Biochemist: The target is a lysozyme from Pelistega indica, and the binder is a 64-residue helical minibinder.

Target sequence: MTHQTAVATSAEGIKFISRWEGFSAKPYRDVVGVPTIGFGATYYPNGKRVTLNDAPITKEQGIELLKHTVQDFEDAVNTYVTVTLNQNQFDAIVSFAYNVGIEAFKKSTLLKLLNKGQPYAAAQEFLKWNKAGGKSIAGLSNRRKAEKELFLR

Starting binder: QDFILNFLYSQIRRAMPQLKEKLRKEGISYIEEMAKIQKERFNLSDEQEEKFKKKMEEILKEVQ

Structure prediction before any mutation:
Amino acid sequence: MTHQTAVATSAEGIKFISRWEGFSAKPYRDVVGVPTIGFGATYYPNGKRVTLNDAPITKEQGIELLKHTVQDFEDAVNTYVTVTLNQNQFDAIVSFAYNVGIEAFKKSTLLKLLNKGQPYAAAQEFLKWNKAGGKSIAGLSNRRKAEKELFLR
Amino acid sequence: QDFILNFLYSQIRRAMPQLKEKLRKEGISYIEEMAKIQKERFNLSDEQEEKFKKKMEEILKEVQ
Repeated sequence: MTHQTAVATSAEGIKFISRWEGFSAKPYRDVVGVPTIGFGATYYPNGKRVTLNDAPITKEQGIELLKHTVQDFEDAVNTYVTVTLNQNQFDAIVSFAYNVGIEAFKKSTLLKLLNKGQPYAAAQEFLKWNKAGGKSIAGLSNRRKAEKELFLR
Repeated sequence: QDFILNFLYSQIRRAMPQLKEKLRKEGISYIEEMAKIQKERFNLSDEQEEKFKKKMEEILKEVQ
């Protein structure tokens, strides 16, 4: 049994997130018009915003960029989770926050249960986050199941 | 099965608060503009474009 407290996403966690986010080598507008590249990045590590005229990136560059992109979500998990997480739990929660957004994560029953020391009950909450516009989406349901499985590993 | 639509739906989920605000302010005209943008970017079929628009319209109803 490991005593490790995880505060950063593992390499395996980054790969996990990349499998669900899809990859774009070229910049594109997301559904709210924000220039985006790679696995969902809107900023580069130097702080510059992505622009639609930016040069394409490789998948490997996209993974490196994702490591930087998730840092805001790692910070949110480290700020709002008040209990110790193992690496699998940390990676799963970062993946969740990355997809649903920091504000939704902060307000989630998942976070409340986790902070009450009820990780099994919190794990069930992943499954509820499977809708866009009021209807279940198979891709979101599959991602939530995979996140729950990772969390409980 | 439709990986492009599932990708777009995942983006909708991620950006939901910001998307609701744009829809509240601009309504149907935003949906038409964004559907054209995504159709061009991802080479959506007419059917895929229509499914995307309907999803956005469902969300618009939530903010009206």

What does the site look like?

Structural biologist: It spans the target's W20 to G33, including Y28, V31 and V32, a helical patch around N99, and the stretch from W129 to R144. All structures and changes in binding here are computed, and none is confirmed by measurement.

Biochemist: Mutations are always in the binder, and each round is compared with the working design, the best so far. We begin with L19→K/K55→A. L19 rests on the target's V32, and K55 lies against A132, hydrogen-bonding to its backbone. Does the pair make the association less stable?

Structural biologist: Yes, it is predicted to be less stable, and the variant cannot be placed reliably. A charge beside valine and the loss of a hydrogen bond are both plausible costs.

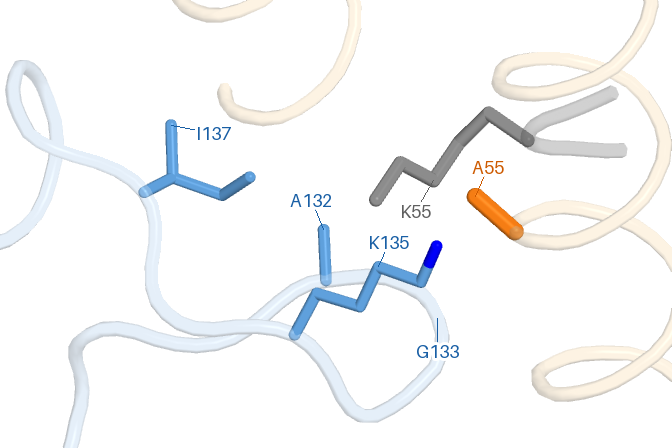
K55→A near the target's A132, G133, K135 and I137, with the old side chain gray, the new one orange and target residues blue. Here and below, any dashes link polar atoms that lie close in one sampled model; a bond that most other predictions lack is treated as absent in the text.

Biochemist: I12 touches the target's V31. R14 forms a salt bridge with E21, leans on Y98 and N99, and shares a backbone hydrogen bond with N99. Is binding enhanced by I12→L/R14→V?

Structural biologist: No, predicted binding is diminished, with no trustworthy pose. Valine cannot form the salt bridge, though the leucine may also contribute.

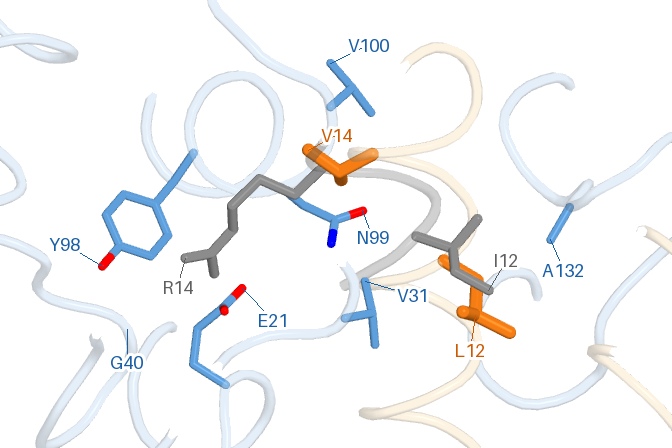
R14→V and I12→L with the target's E21, V31, Y98 and N99.

Biochemist: L8 only grazes the target's V31, and I59 sits against G133. How does L8→S/I59→L compare in affinity?

Structural biologist: It is predicted to fall short, and its placement is uncertain. The modest original contacts don't explain why.

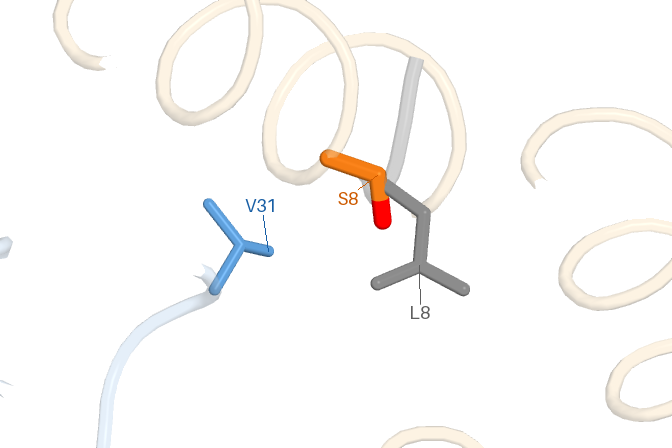
L8→S beside the target's V31.

Biochemist: Y9 lies on the target's I137, while E62 brushes G133 and G134. Does Y9→R/E62→K lose or gain affinity?

Structural biologist: It loses predicted affinity and has no dependable pose. Added positive charge may be unwelcome near the target's K131 and K135.

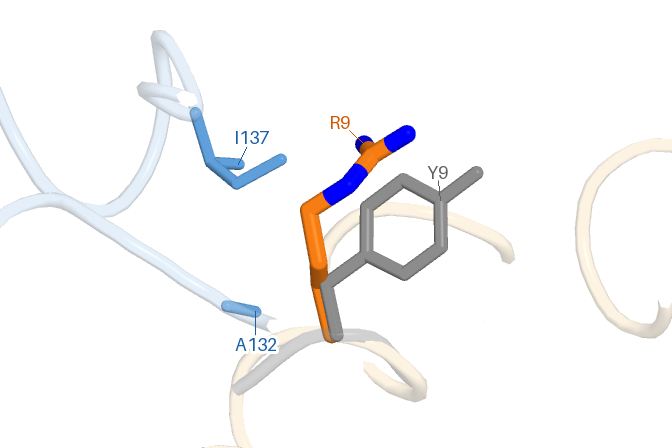
Y9→R, laid onto the earlier design's pose, with the target's A132 and I137.

Biochemist: F7 covers the target's E21, G22 and Y28, I12 meets V31, and L19 meets V32. Does F7→Q/I12→M/L19→Y bind less or more avidly?

Structural biologist: Less avidly, by prediction, and the docking is unresolved. Several nonpolar contacts change together, so none can be singled out.

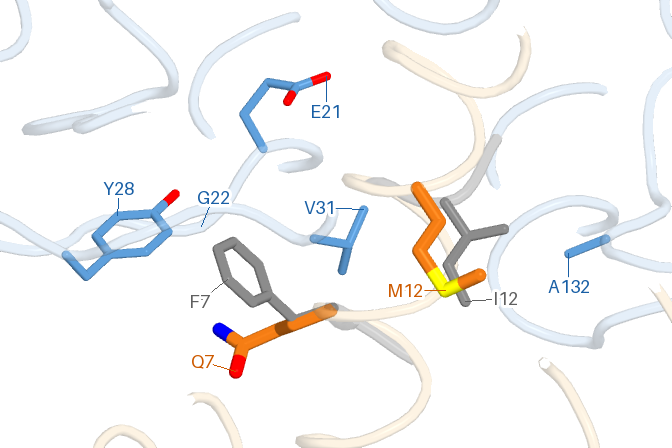
F7→Q and I12→M, laid onto the earlier design's pose, with the target's E21, G22, Y28 and V31.

Biochemist: S10 hydrogen-bonds to the target's N99, R14 pairs with E21, and E62 skims G133 and G134. Can I order S10→F/R14→K/E62→W without worrying about losing binding?

Structural biologist: No, binding is expected to drop, and no convincing pose emerges. Phenylalanine gives up serine's hydrogen bond, and lysine may not reproduce arginine's reach.

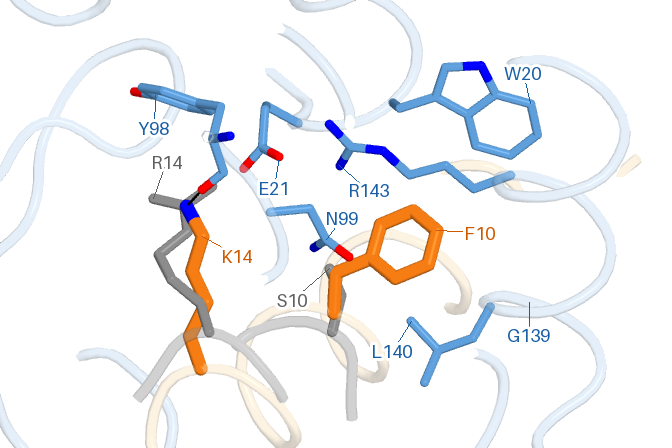
R14→K and S10→F with the target's W20, E21, N99 and R143.

Biochemist: Y9 contacts the target's I137, while Y30 and K55 hydrogen-bond to the backbone at V31 and A132, respectively. Does Y9→M/Y30→N/K55→A destabilize the association?

Structural biologist: Yes, the prediction is a less stable association of uncertain geometry. Shorter side chains may not reach those backbone partners. The starting design remains the working design.

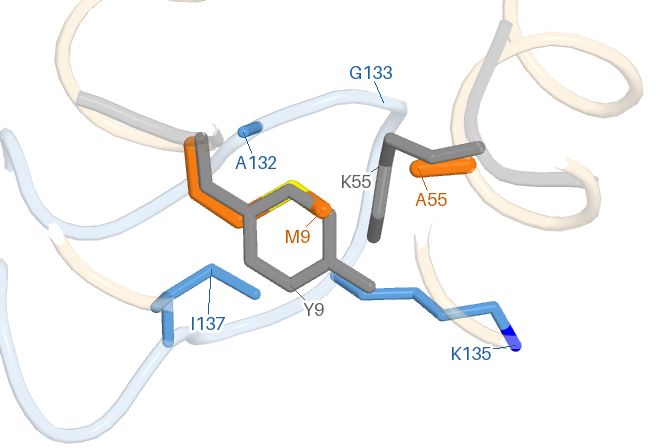
K55→A and Y9→M with the target's A132, K135 and I137.

Biochemist: Q38, in the second helix, hydrogen-bonds to the backbone of the target's R29. Is binding enhanced by Q38→H?

Structural biologist: Yes, predicted binding is greatly enhanced. H38 nestles against Y28, D30 and V31, so a flat, polar ring probably fits this strand better than a flexible amide. The binder's F3 gains contact with W20 and G22, although F7 leaves Y28, Q11 leaves D30 and I12 leaves V31. Q38→H enters the working design.

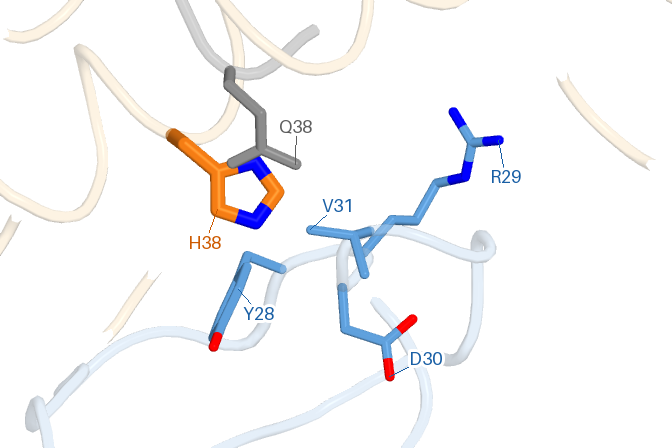
Q38→H with the target's Y28, R29, D30 and V31.

Biochemist: F7 now rests on the target's E21 and G22. How does F7→M compare with the working design?

Structural biologist: Its predicted affinity falls short. Methionine keeps the same partners, and the binder's R13 even gains W129 and L140, so the contacts don't explain the loss. A rigid ring may simply cover the exposed glycine better.

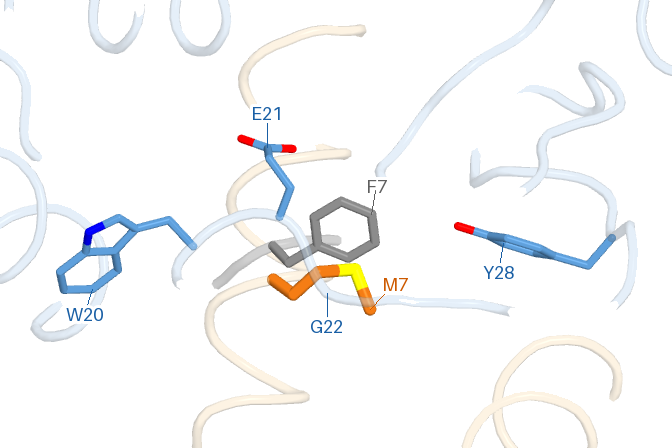
F7→M with the target's W20, E21, G22 and Y28.

Biochemist: A15, in the first helix, touches the target's V32. Does A15→L lose or gain affinity?

Structural biologist: Neither, as modelled. Leucine spreads over D30, V31 and V32, but the binder's R14 loses its salt bridge to E21, which may cancel the benefit. We keep alanine.

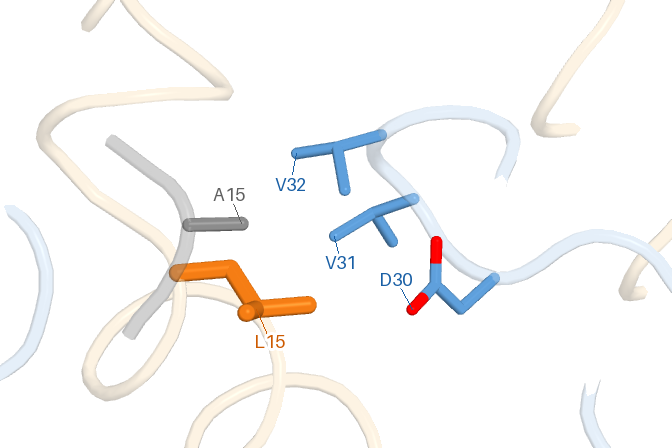
A15→L with the target's D30, V31 and V32.

Biochemist: S10 hydrogen-bonds to the target's N99. In the third helix, K55 now just brushes A132, and E58 has no lasting contact. Does S10→N/K55→V/E58→D bind less or more avidly?

Structural biologist: More avidly, the prediction says. N10 hydrogen-bonds to N99, R143 and the backbone of W20. D58 meets G133 and forms a salt bridge with K135, while V55 only grazes A132 and I137. Asparagine's amide both donates and accepts hydrogen bonds, which seems to suit that polar pocket, but the credit cannot be divided. The contacts lost by F7, Q11 and I12 return as F3 lets go. All three mutations are carried forward.

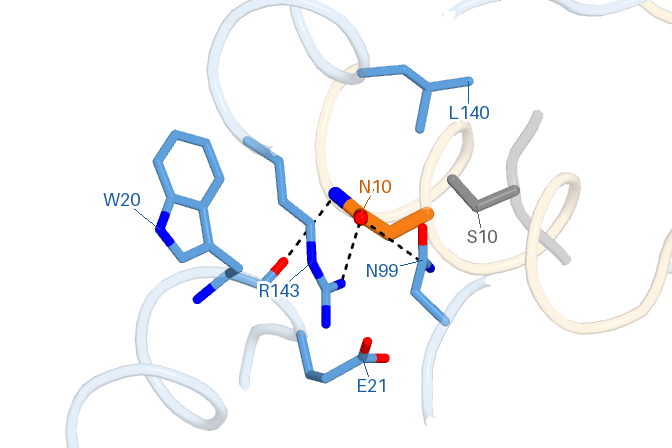
S10→N with the target's W20, N99 and R143.

Biochemist: R13 lies against the target's N99 and L140, and Y30 hydrogen-bonds to the V31 backbone. Can I order R13→M/Y30→H without risking binding?

Structural biologist: Yes, predicted binding improves. M13 keeps those partners and adds V100, while H30 retains the hydrogen bond and also touches V32. Methionine probably suits the nonpolar V100 and L140 better than a charged group does, though either mutation could be responsible. Both join the working design.

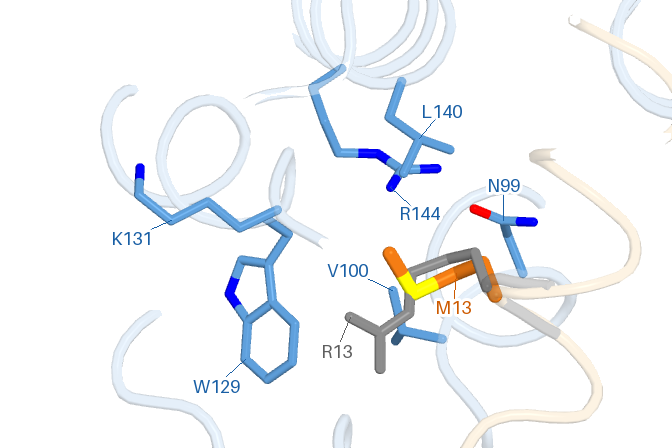
R13→M with the target's N99, V100 and L140.

Biochemist: With M13 set among the target's N99, V100 and L140, does M13→N make the association less stable?

Structural biologist: Yes, computed stability falls. Asparagine hydrogen-bonds to N99 but no longer reaches V100 or L140. The nonpolar contact appears to be worth more here than the new bond.

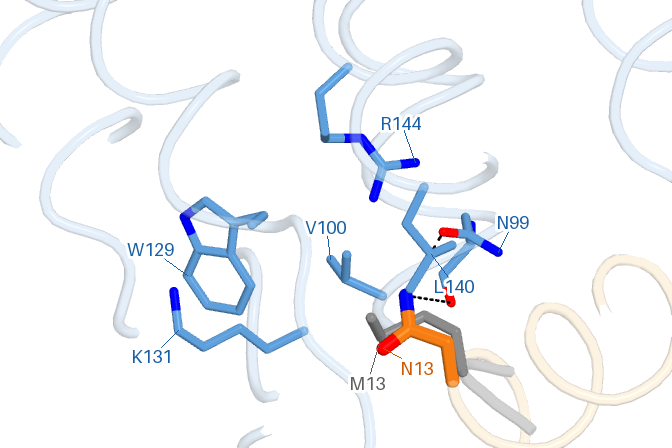
M13→N with the target's N99, V100 and L140.

Biochemist: I12 rests on the target's V31, A15 is in light contact with V31 and V32, and F42 lies against Y28. Is binding enhanced by I12→R/A15→T/F42→E?

Structural biologist: No, predicted binding is sharply diminished, and the binder shifts. R12 forms a salt bridge with E21 and a hydrogen bond with Y28, T15 remains peripheral, and E42 has no stable partner. The binder's N10 loses its bonds to N99 and R143. Charging two nonpolar positions probably pulls the interface out of register.

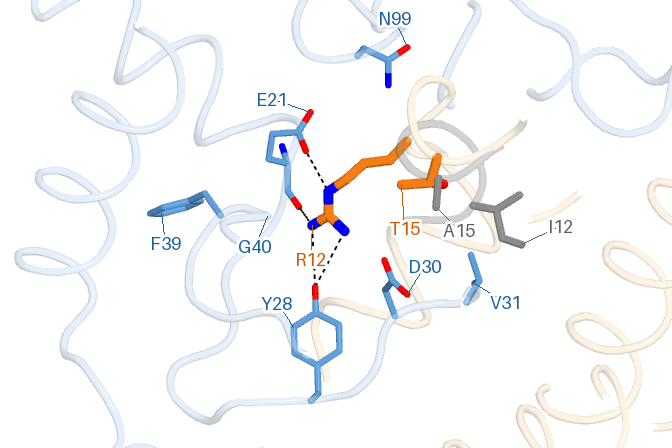
I12→R and A15→T, with the old binder laid onto the new pose, near the target's E21, Y28, D30 and V31.

Biochemist: M13 contacts the target's N99, V100 and L140, while E62 now touches G133 and hydrogen-bonds to the G134 backbone. How does M13→I/E62→G compare?

Structural biologist: It is predicted to fall far short. I13 keeps methionine's partners and adds A132, but G62 loses its hold on the loop, and the binder's R14 sits less snugly against E21 and N99. Isoleucine's branching might crowd its neighbor, or glycine might fray the helix end.

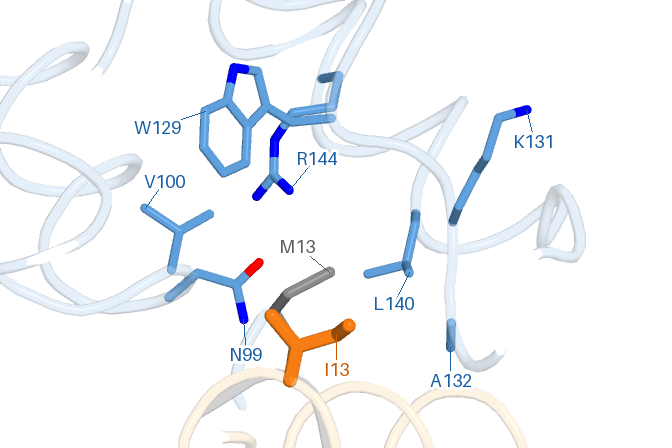
M13→I with the target's N99, V100, A132 and L140.

Biochemist: Q11 lies along the target's D30 and V31, hydrogen-bonding to the V31 backbone, and F42 meets Y28. Does Q11→W/F42→Y lose or gain affinity?

Structural biologist: It loses a great deal of predicted affinity. W11 turns to Y28 and bonds to the E21 backbone, while Y42 hardly reaches Y28. The binder's F7 also loses Y28, and N10 loses hydrogen bonds to W20 and N99. Tryptophan's bulk may displace them, though the tyrosine could share the blame.

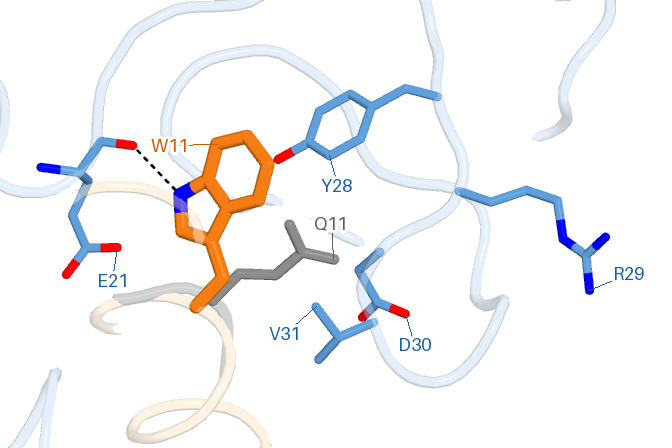
Q11→W with the target's E21, Y28, D30 and V31.

Biochemist: Which design comes out best overall?

Structural biologist: The one carrying S10→N/R13→M/Y30→H/Q38→H/K55→V/E58→D. It is predicted to bind far better than the start, with a confidently modelled interface. In that model H38 hydrogen-bonds to the target's R29 backbone, and D58 touches G133 without the salt bridge, so those finer contacts vary.

Final binder: QDFILNFLYNQIMRAMPQLKEKLRKEGISHIEEMAKIHKERFNLSDEQEEKFKKVMEDILKEVQ

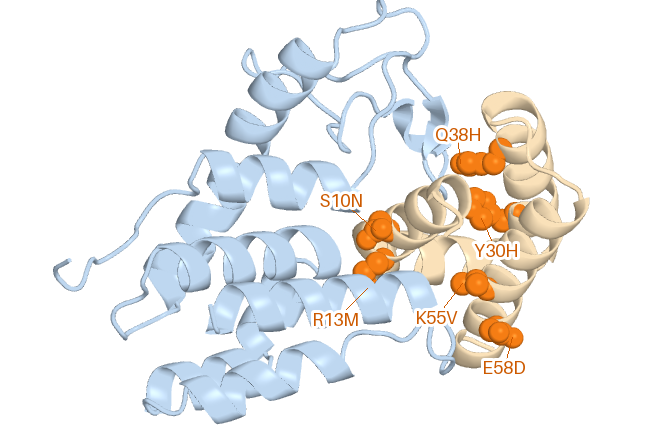
The final complex, with the target pale blue, the binder pale orange and side chains that differ from the start as orange spheres.

Biochemist: So what does this target want from a binder?

Structural biologist: Around the target's Y28 to V32, the predictions favor histidine at binder position 38, the only gain traced to a single mutation. They also favor keeping F7 and F42 against Y28, nonpolar I12 and L19 against the valines, and Q11 and H30 bonded to the V31 backbone. Around the target's N99, they favor a small hydrogen-bonding side chain such as N10, a flexible nonpolar one such as M13, and R14 paired with E21. Along the target's A132 to I137 loop, the favored design keeps Y9, I59 and the acidic D58 and E62.

The predictions argue against methionine at 7 and asparagine at 13, and extra bulk at 15 brings no gain. More tentatively, since these mutations came in groups, they disfavor charges at 12, 19 and 42, large rings at 10 and 11, and replacing R14 or E62.